# Tuning a nanobody against a bacterial multi-ubiquitin domain-containing protein

The starting design is a 122-residue nanobody that sits across strands and loops of its target, a bacterial multi-ubiquitin domain-containing protein.

Target sequence: MAGPNGRASPAGPNLEAEGGPKMTDTPTLTEERKRPPRTYTITVNEDTEVTLTEHKLTGAEIKAATIDAGAPIQPDFVLSKVLPNGKQRIVPDDKQIHVEDGDEFWAVPGDDNS

Starting design: QVQLQESGGGLVQAGGSLRLSCAASGTLDNVIYMGWYRQAPGKERELVAGIRSSGGPIYADSVKGRFTISRDNAKNTVYLQMNSLKPEDTAVYYCAVAEKDPGNPDELTLYWGQGTQVTVSS

Backbone model:
């Protein structure tokens, strides 16, 4: 099953940059228009949802975040990303990948090549 | 291509023991993990125990000291000895094998057995 579509921006309509501050049409003056940090929710081992604030992470960083979320995995587990064809691509500890909402991963015991 | 057959489940009184077996058939070239997951009604599937091809066992905290994983490489079979069983151990137990794809070692396949029921009555 395909994950959520590759959204270049976090939710919402899109192509228009937020532009600089605008004073027309809104009663809100030049108040800083802060965007909340974008978050990406992934699932590991079908039982752990992990909320990430970064778009690019290494395999080691994904596992560390998963451990912080309470999953009973260890840093030397083999991380893989579930692909649309049902196979899984191994994500090495030092390789950065892009994460998107709905990405699914498995972290299973394995060899120590991480 | 890989087929997994679990056996050994059943009904047992609390405090009792069961031994699960999982025999893998077919070609196993690059296995990195063989082990067990379980799923109780209304809960998600969780890791119970397993053994890496490179070494040591792994156990969920809830079963440490009570369950023992072992493997017979000649038979491509993994065993789970479950002692001191509790009603909380009631679940369907699934054998799982993780194998690197022989044609593409950057890819992994996770194979699942069909499950064997373990019921622990008080």
């Amino acid at each position: 099953m395909a994950g959520p579509n590759g959204r270049a921006s976090p939710a919402g309509p899109n192509l228009e940059a937020e532009g600089g501050p605008k004073m027309t049409d809104t009663p809100t003056l030049t108040e800083e228009r802060k965007r909340p940090p974008r978050t990406y929710t992934i699932t590991v081992n079908e039982d752990t949802e992990v909320t990430l604030t970064e778009h690019k992470l290494t395999g080691a960083e994904i596992k560390a975040a998963t451990i912080d979320a309470g999953a009973p995995i260890q840093p030397d587990f083999v991380l893989s990303k579930v692909l649309p064809n049902g196979k899984q691509r191994i994500v090495p500890d030092d390789k950065q990948i892009h994460v998107e909402d709905g990405d699914e991963f498995w972290a299973v015991p394995g060899d120590d090549n991480s | 291509q890989v087929q997994l057959q679990e056996s050994g489940g059943g009904l047992v009184q609390a405090g009792g023991s069961l031994r699960l077996s999982c025999a893998a058939s077919g070609t196993l070239d690059n296995v990195i993990y063989m082990g067990w997951y379980r799923q109780a009604p209304g809960k998600e599937r969780e890791l119970v125990a397993g053994i890496r091809s490179s070494g040591g066992p792994i156990y969920a905290d809830s079963v440490k000291g009570r369950f023992t994983i072992s493997r017979d490489n000649a038979k491509n079979t993994v065993y789970l000895q479950m002692n001191s069983l509790k009603p909380e151990d009631t679940a369907v137990y699934y054998c799982a094998v993780a194998e690197k794809d022989p044609g593409n070692p950057d890819e992994l396949t996770l194979y699942w057995g069909q499950g064997t029921q373990v019921t622990v009555s008080s």

Numbering is sequential along each chain and follows no antibody scheme. The binder's CDR3 pairs backbone to backbone with a target strand at Gln88 and Ile90. CDR1 and CDR2 meet the target loop around Pro109, while the framework rests against the target's Asp47, Phe77 and Trp106.

All structures and binding changes here are computed predictions, unconfirmed by measurement. Each step modifies the working design, meaning the best one so far.

## 1. Y33F, M34T, D106M

Binder Tyr33 rests on target Pro109, Met34 has no stable contact, and Asp106 pairs with the backbone of target Ile90. What do these substitutions do to affinity?

They raise predicted affinity, and all three are kept. Phe33 stays on Pro109, Thr34 remains out of contact, and Met106 keeps the backbone bond while packing against target Ile90 and Pro92. That nonpolar contact may help, though no substitution is tested alone.

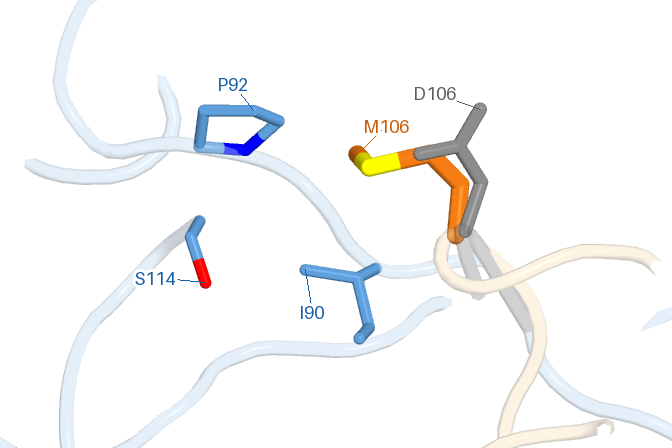
D106M beside target Ile90 and Pro92, with the old side chain gray, the new one orange and target residues blue. Each close-up shows one of several predicted models, with close polar atoms joined by dashes; the text goes by what most predictions agree on, which may be fewer bonds.

## 2. I32A, F33P, D101S

Binder Ile32 and Phe33 lie against target Val78 and Pro109, and Asp101 forms a salt bridge with target Lys87. Do these substitutions reduce affinity?

Yes, predicted affinity falls sharply, so they are dropped. All three contacts fade and the binder shifts. The smaller side chains probably cannot supply the packing and charge that held it in place.

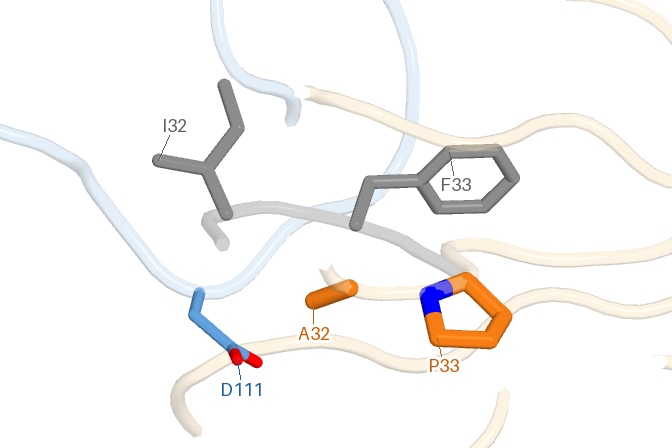
I32A and F33P near target Asp111, with the old binder overlaid on the variant's pose.

## 3. S54R, M106I, L110T

Binder Ser54 grazes target Asp111, Met106 contacts target Ile90 and Pro92, and Leu110 lies on target Trp106 and Val108. Does this variant lose affinity?

Yes, the predicted loss is large, and the working design stands. No reliable bound structure emerges to show why. One possibility is that small, polar threonine covers the target's tryptophan poorly.

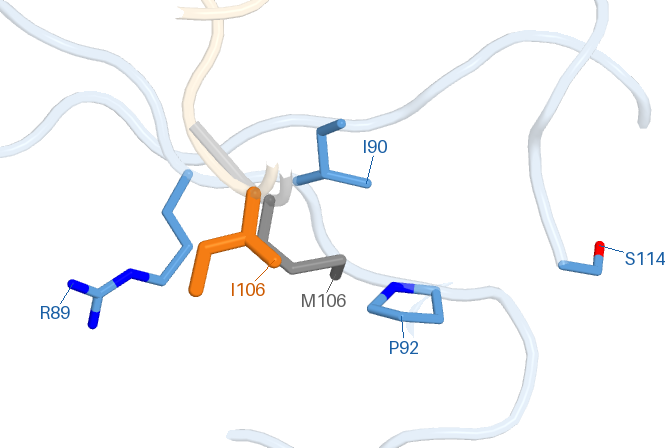
M106I beside target Arg89, Ile90 and Pro92.

## 4. K100Y, D101P, E107D

Binder Lys100 contacts target Ile90 and Ser114, Asp101 pairs with target Lys87, and Glu107 brushes target Lys87 and Gln88. Is this version a better binder than the working design?

No, it is predicted to be much poorer and is set aside. Tyr100 still meets Ile90 and Asp107 gains a salt bridge to target Arg89, but Pro101 loses the one to Lys87. That loss, or proline's constraint on the loop, may outweigh the gain.

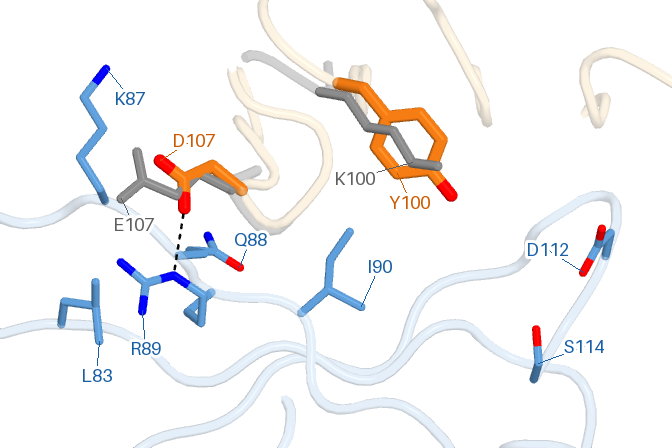
E107D and K100Y near target Lys87, Arg89 and Ile90.

## 5. F33E, S53G, L110A

Binder Phe33 covers target Pro109, Ser53 hydrogen-bonds to target Asp111, and Leu110 meets target Trp106 and Val108. What happens to affinity?

It drops steeply in the prediction, and nothing is kept. The variant cannot be placed with confidence. Putting a charge at one nonpolar contact while shrinking another is a plausible cause.

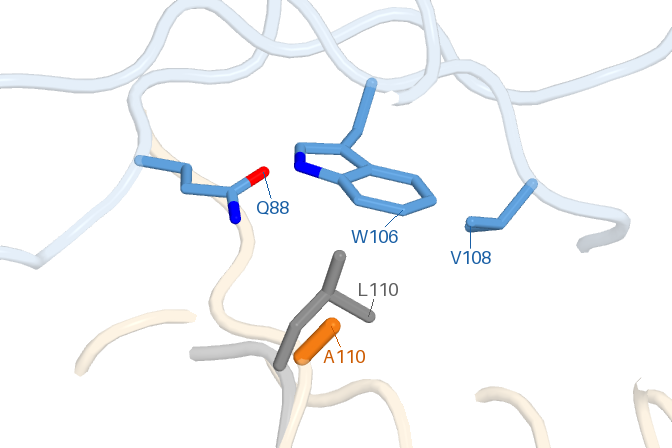
L110A by target Trp106 and Val108, overlaid on the earlier pose.

## 6. F33L, R52K, S53L

Binder Arg52 forms a salt bridge with target Asp76 and lies along target Pro109 and Gly110. Phe33 also touches Pro109, and Ser53 bonds to target Asp111. Do these substitutions weaken binding?

Yes, modelled binding is far weaker, so they are discarded. Leu33 and Lys52 keep their predecessors' contacts, but Leu53 loses the hydrogen bond, and binder Leu47 and Ile58 leave target Phe77. The replacements may seat the binder less snugly.

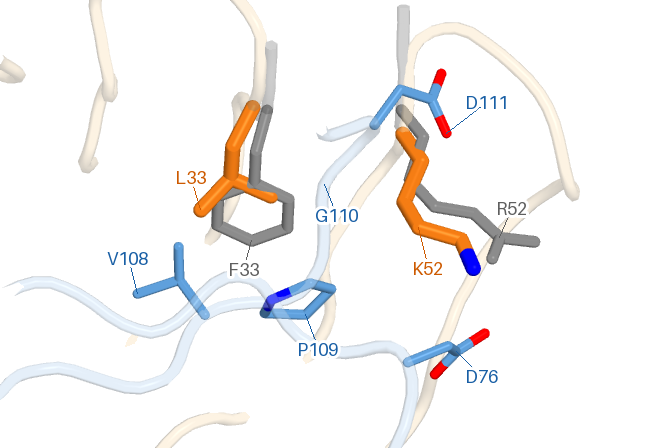
R52K and F33L beside target Asp76, Pro109 and Gly110.

## 7. F33N, R52Q, I58V

Binder Phe33, Arg52 and Ile58 surround target Pro109, with Arg52 also reaching target Asp76 and Ile58 target Phe77. Does the variant lose affinity?

Yes, it is expected to lose a great deal and is not kept. Asn33 bonds to the Pro109 backbone, but neutral Gln52 cannot form the salt bridge, and Val58 only skims target Gln74. Lost charge and packing probably both contribute.

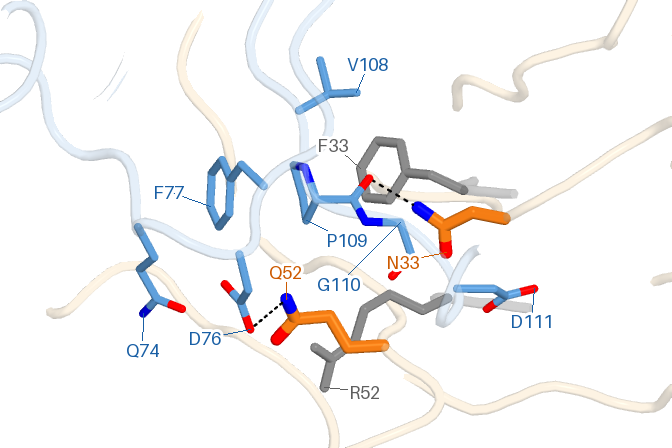
R52Q and F33N near target Asp76, Phe77 and Pro109.

## 8. I32R, S54R

Binder Ile32 sits on target Val78, and Ser54 lightly touches target Asp111. Does this version bind better than the working design?

No, its predicted binding is far worse, and the working design stays. With no dependable pose, the cause is uncertain. Arginine may suit nonpolar Val78 poorly, or be too bulky at binder position 54.

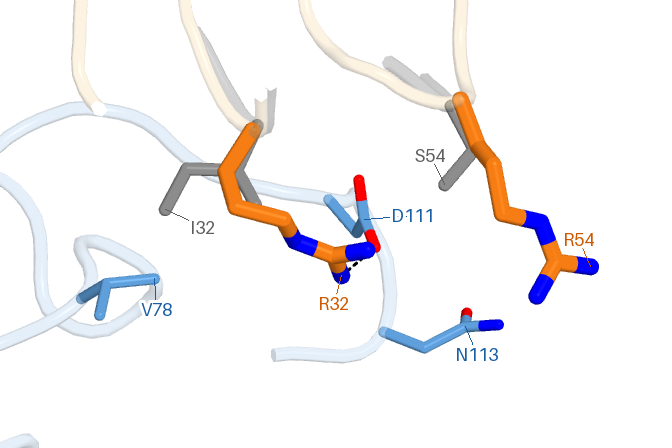
I32R and S54R near target Val78 and Asp111.

## 9. I58V, N104D

Binder Ile58 contacts target Phe77 and Pro109, while Asn104 has no lasting partner on the target. How does this pair affect affinity?

It raises computed affinity, and both substitutions carry forward. Val58 keeps both contacts, Asp104 forms a salt bridge with target Arg89, and binder Arg52 bonds to the backbone of target Gly110. The new charge pair may help, but its effect cannot be separated from that of I58V.

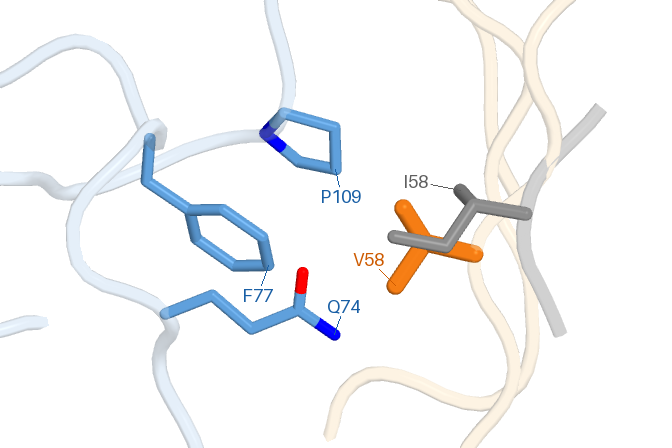
I58V beside target Gln74, Phe77 and Pro109.

## 10. S53T, S54A, L110A

Binder Ser53 and Ser54 now both hydrogen-bond to target Asp111, and Leu110 rests on target Trp106. Do these substitutions reduce affinity?

Yes, the predicted reduction is large, so they are dropped. No trustworthy complex is obtained. Alanine lacks both serine's hydroxyl and leucine's reach, and either loss could matter.

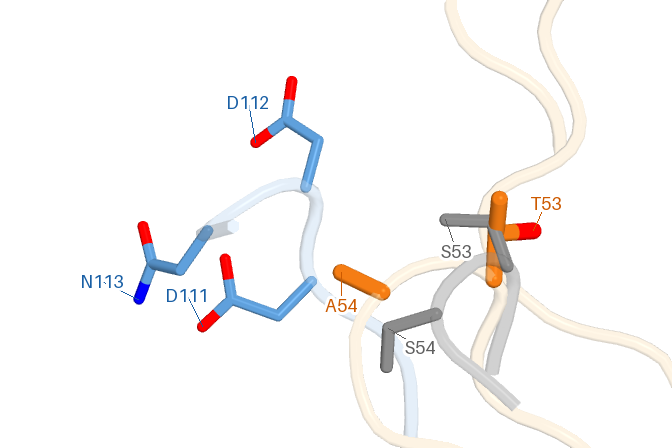
S54A and S53T near target Asp111, Asp112 and Asn113.

## 11. K100L, M106D, E107L

Binder Lys100 touches target Ile90, Met106 spans target Arg89, Ile90 and Pro92, and Glu107 forms a salt bridge with target Lys87. Does this variant lose affinity?

No, predicted affinity is roughly preserved, and the working design is unchanged. Leu100 scarcely reaches Ile90, Asp106 keeps only its backbone bond, and binder Asp104 loses its salt bridge. New packing of Leu107 against Arg89 may compensate.

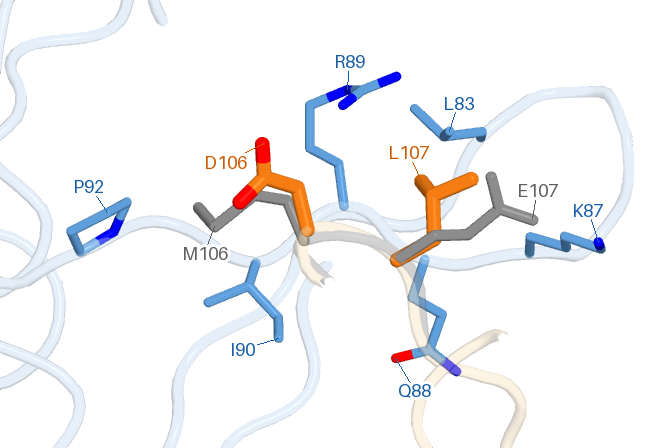
M106D and E107L along target Lys87, Arg89 and Ile90.

## 12. K100L, E107L, L110I

Binder Lys100, Glu107 and Leu110 contact target Ile90, Lys87 and Trp106, respectively. Is this version the better binder?

No, the two are predicted to be on par, so the working design remains. Leu100 grazes Ile90, Leu107 lies on target Arg89, and Ile110 meets target Gln88 as well as Trp106. Isoleucine apparently preserves enough nonpolar bulk there.

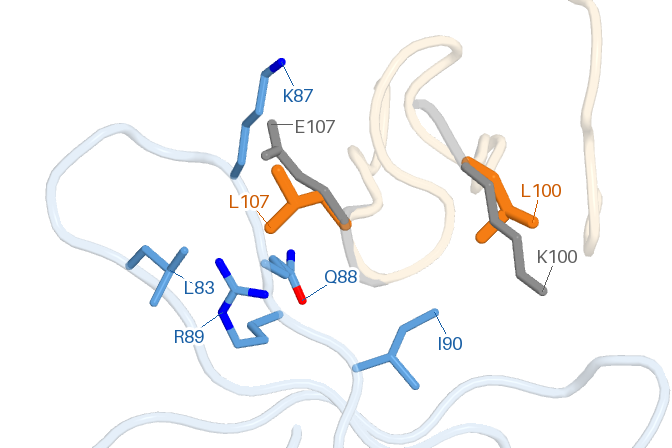
E107L and K100L near target Lys87, Arg89 and Ile90.

## 13. R52W, A98R, L108M

Binder Arg52 engages target Asp76 and the Pro109 loop, Ala98 skims target Val108, and Leu108 contacts target Ile90 and the Gln88 backbone. What do these substitutions do to affinity?

They lower predicted affinity greatly, and none is kept. The binding pose is uncertain. Tryptophan cannot replace the salt bridge to Asp76, and Arg98 may crowd a nonpolar surface.

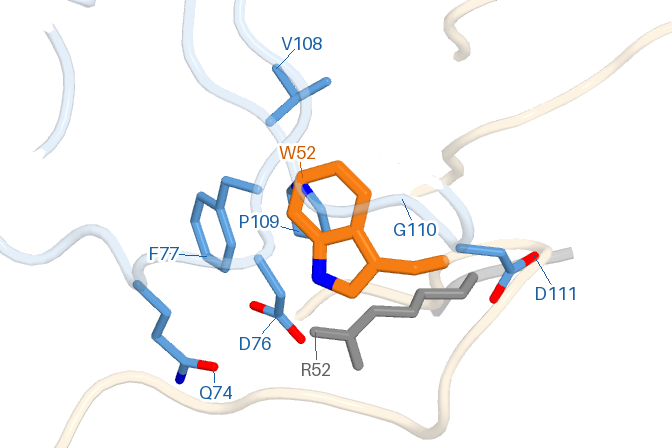
R52W by target Asp76, Pro109 and Gly110, overlaid on the earlier pose.

## 14. M106T, E107L, L108N

Binder Met106 covers target Arg89, Ile90 and Pro92, Glu107 pairs with target Lys87, and Leu108 leans on Ile90. Do these substitutions reduce affinity?

No, they raise modelled affinity, and all three join the working design. Thr106 hydrogen-bonds to Arg89, Leu107 packs against that arginine, and Asn108 hydrogen-bonds to target Ser80 and Gln88. With the backbone pairing intact, these contacts together plausibly outweigh those given up.

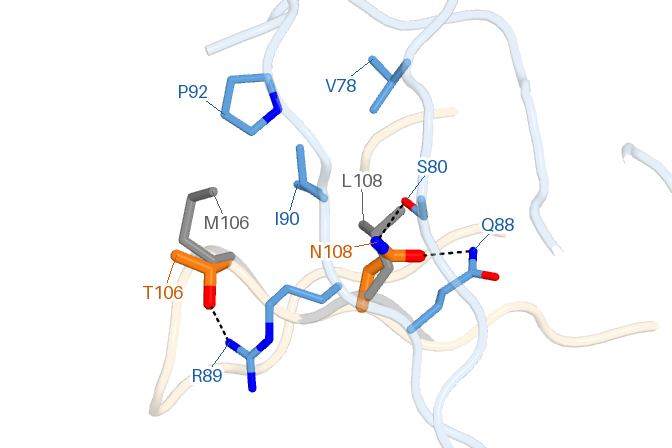
L108N and M106T beside target Ser80, Gln88 and Arg89.

## 15. S53G, N108M

The backbone of binder Ser53 bonds to target Asp111, and Asn108 bonds to target Ser80 and Gln88. Does this variant lose affinity?

No, computed affinity holds about steady, and the working design is retained. Gly53 hardly touches Asp111, while Met108 keeps the backbone pairing and packs against target Ser80, Gln88 and Ile90. Packing seems able to replace side-chain hydrogen bonds here.

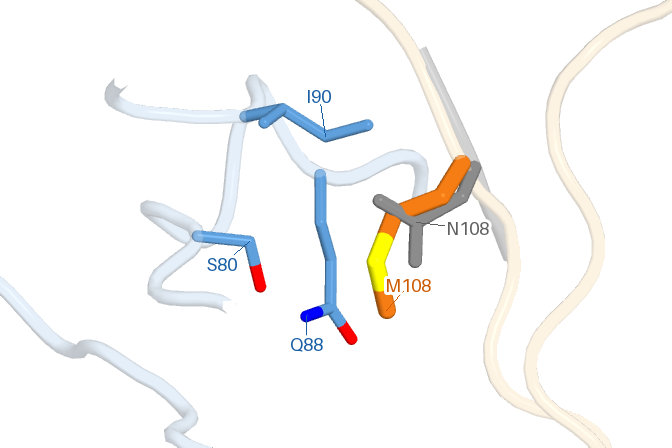
N108M beside target Ser80, Gln88 and Ile90.

## 16. V58T, L107I, L110G

Binder Val58 rests on target Phe77 and Pro109, Leu107 on target Arg89, and Leu110 on target Trp106. Does this version outdo the working design?

No, it is predicted to bind far more poorly and is discarded. No convincing pose is found. Glycine leaves no side chain to cover Trp106, a likely cost, though the other substitutions may contribute.

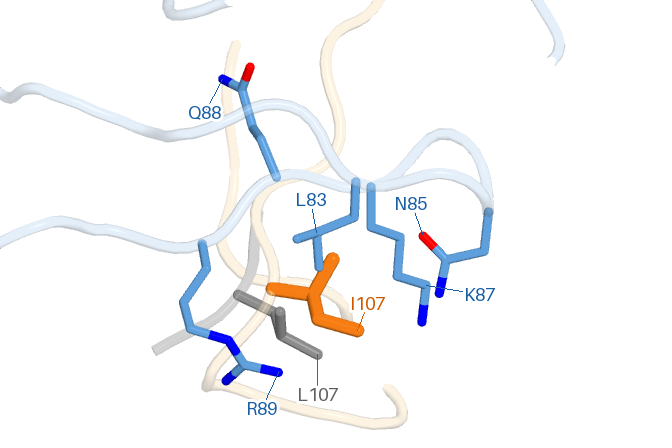
L107I near target Lys87, Gln88 and Arg89, overlaid on the earlier pose.

## What this target wants from a binder

The best design comes from step 14 and carries Y33F, M34T, I58V, N104D, D106T, E107L and L108N relative to the start. It is predicted to bind far better than the starting design, with a confidently modelled interface.

Final design: QVQLQESGGGLVQAGGSLRLSCAASGTLDNVIFTGWYRQAPGKERELVAGIRSSGGPVYADSVKGRFTISRDNAKNTVYLQMNSLKPEDTAVYYCAVAEKDPGDPTLNTLYWGQGTQVTVSS

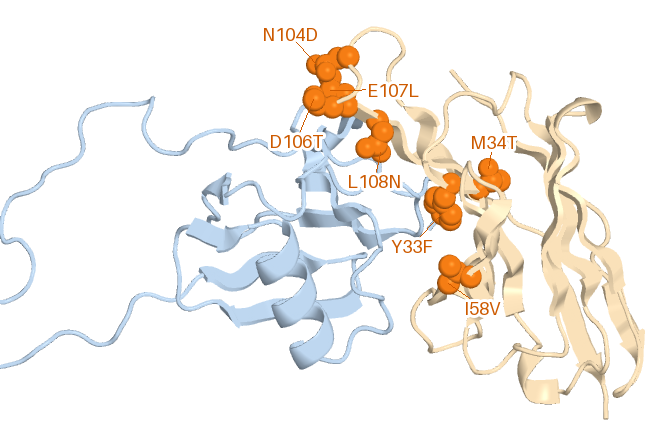
The final complex, with the target pale blue, the binder pale orange and side chains that differ from the start as orange spheres.

Because substitutions always come in groups, each position's preference is an inference. The predictions favor nonpolar binder side chains over the target's hydrophobic surface: Ile32 on Val78, Phe33 on Pro109, valine or isoleucine at 58 on Phe77, and leucine or isoleucine at 110 on Trp106. Around these, they favor binder Arg52 facing target Asp76, Asp101 facing target Lys87, Ser54 near target Asp111 and, less certainly, Asp104 facing target Arg89.

Binder positions 106 to 108 accept varied side chains while their backbone pairs with the target strand, and threonine, leucine and asparagine make a favored combination. The predictions disfavor variants that shrink binder Leu110, replace Arg52 or Asp101, or put a charge at position 32 or 33.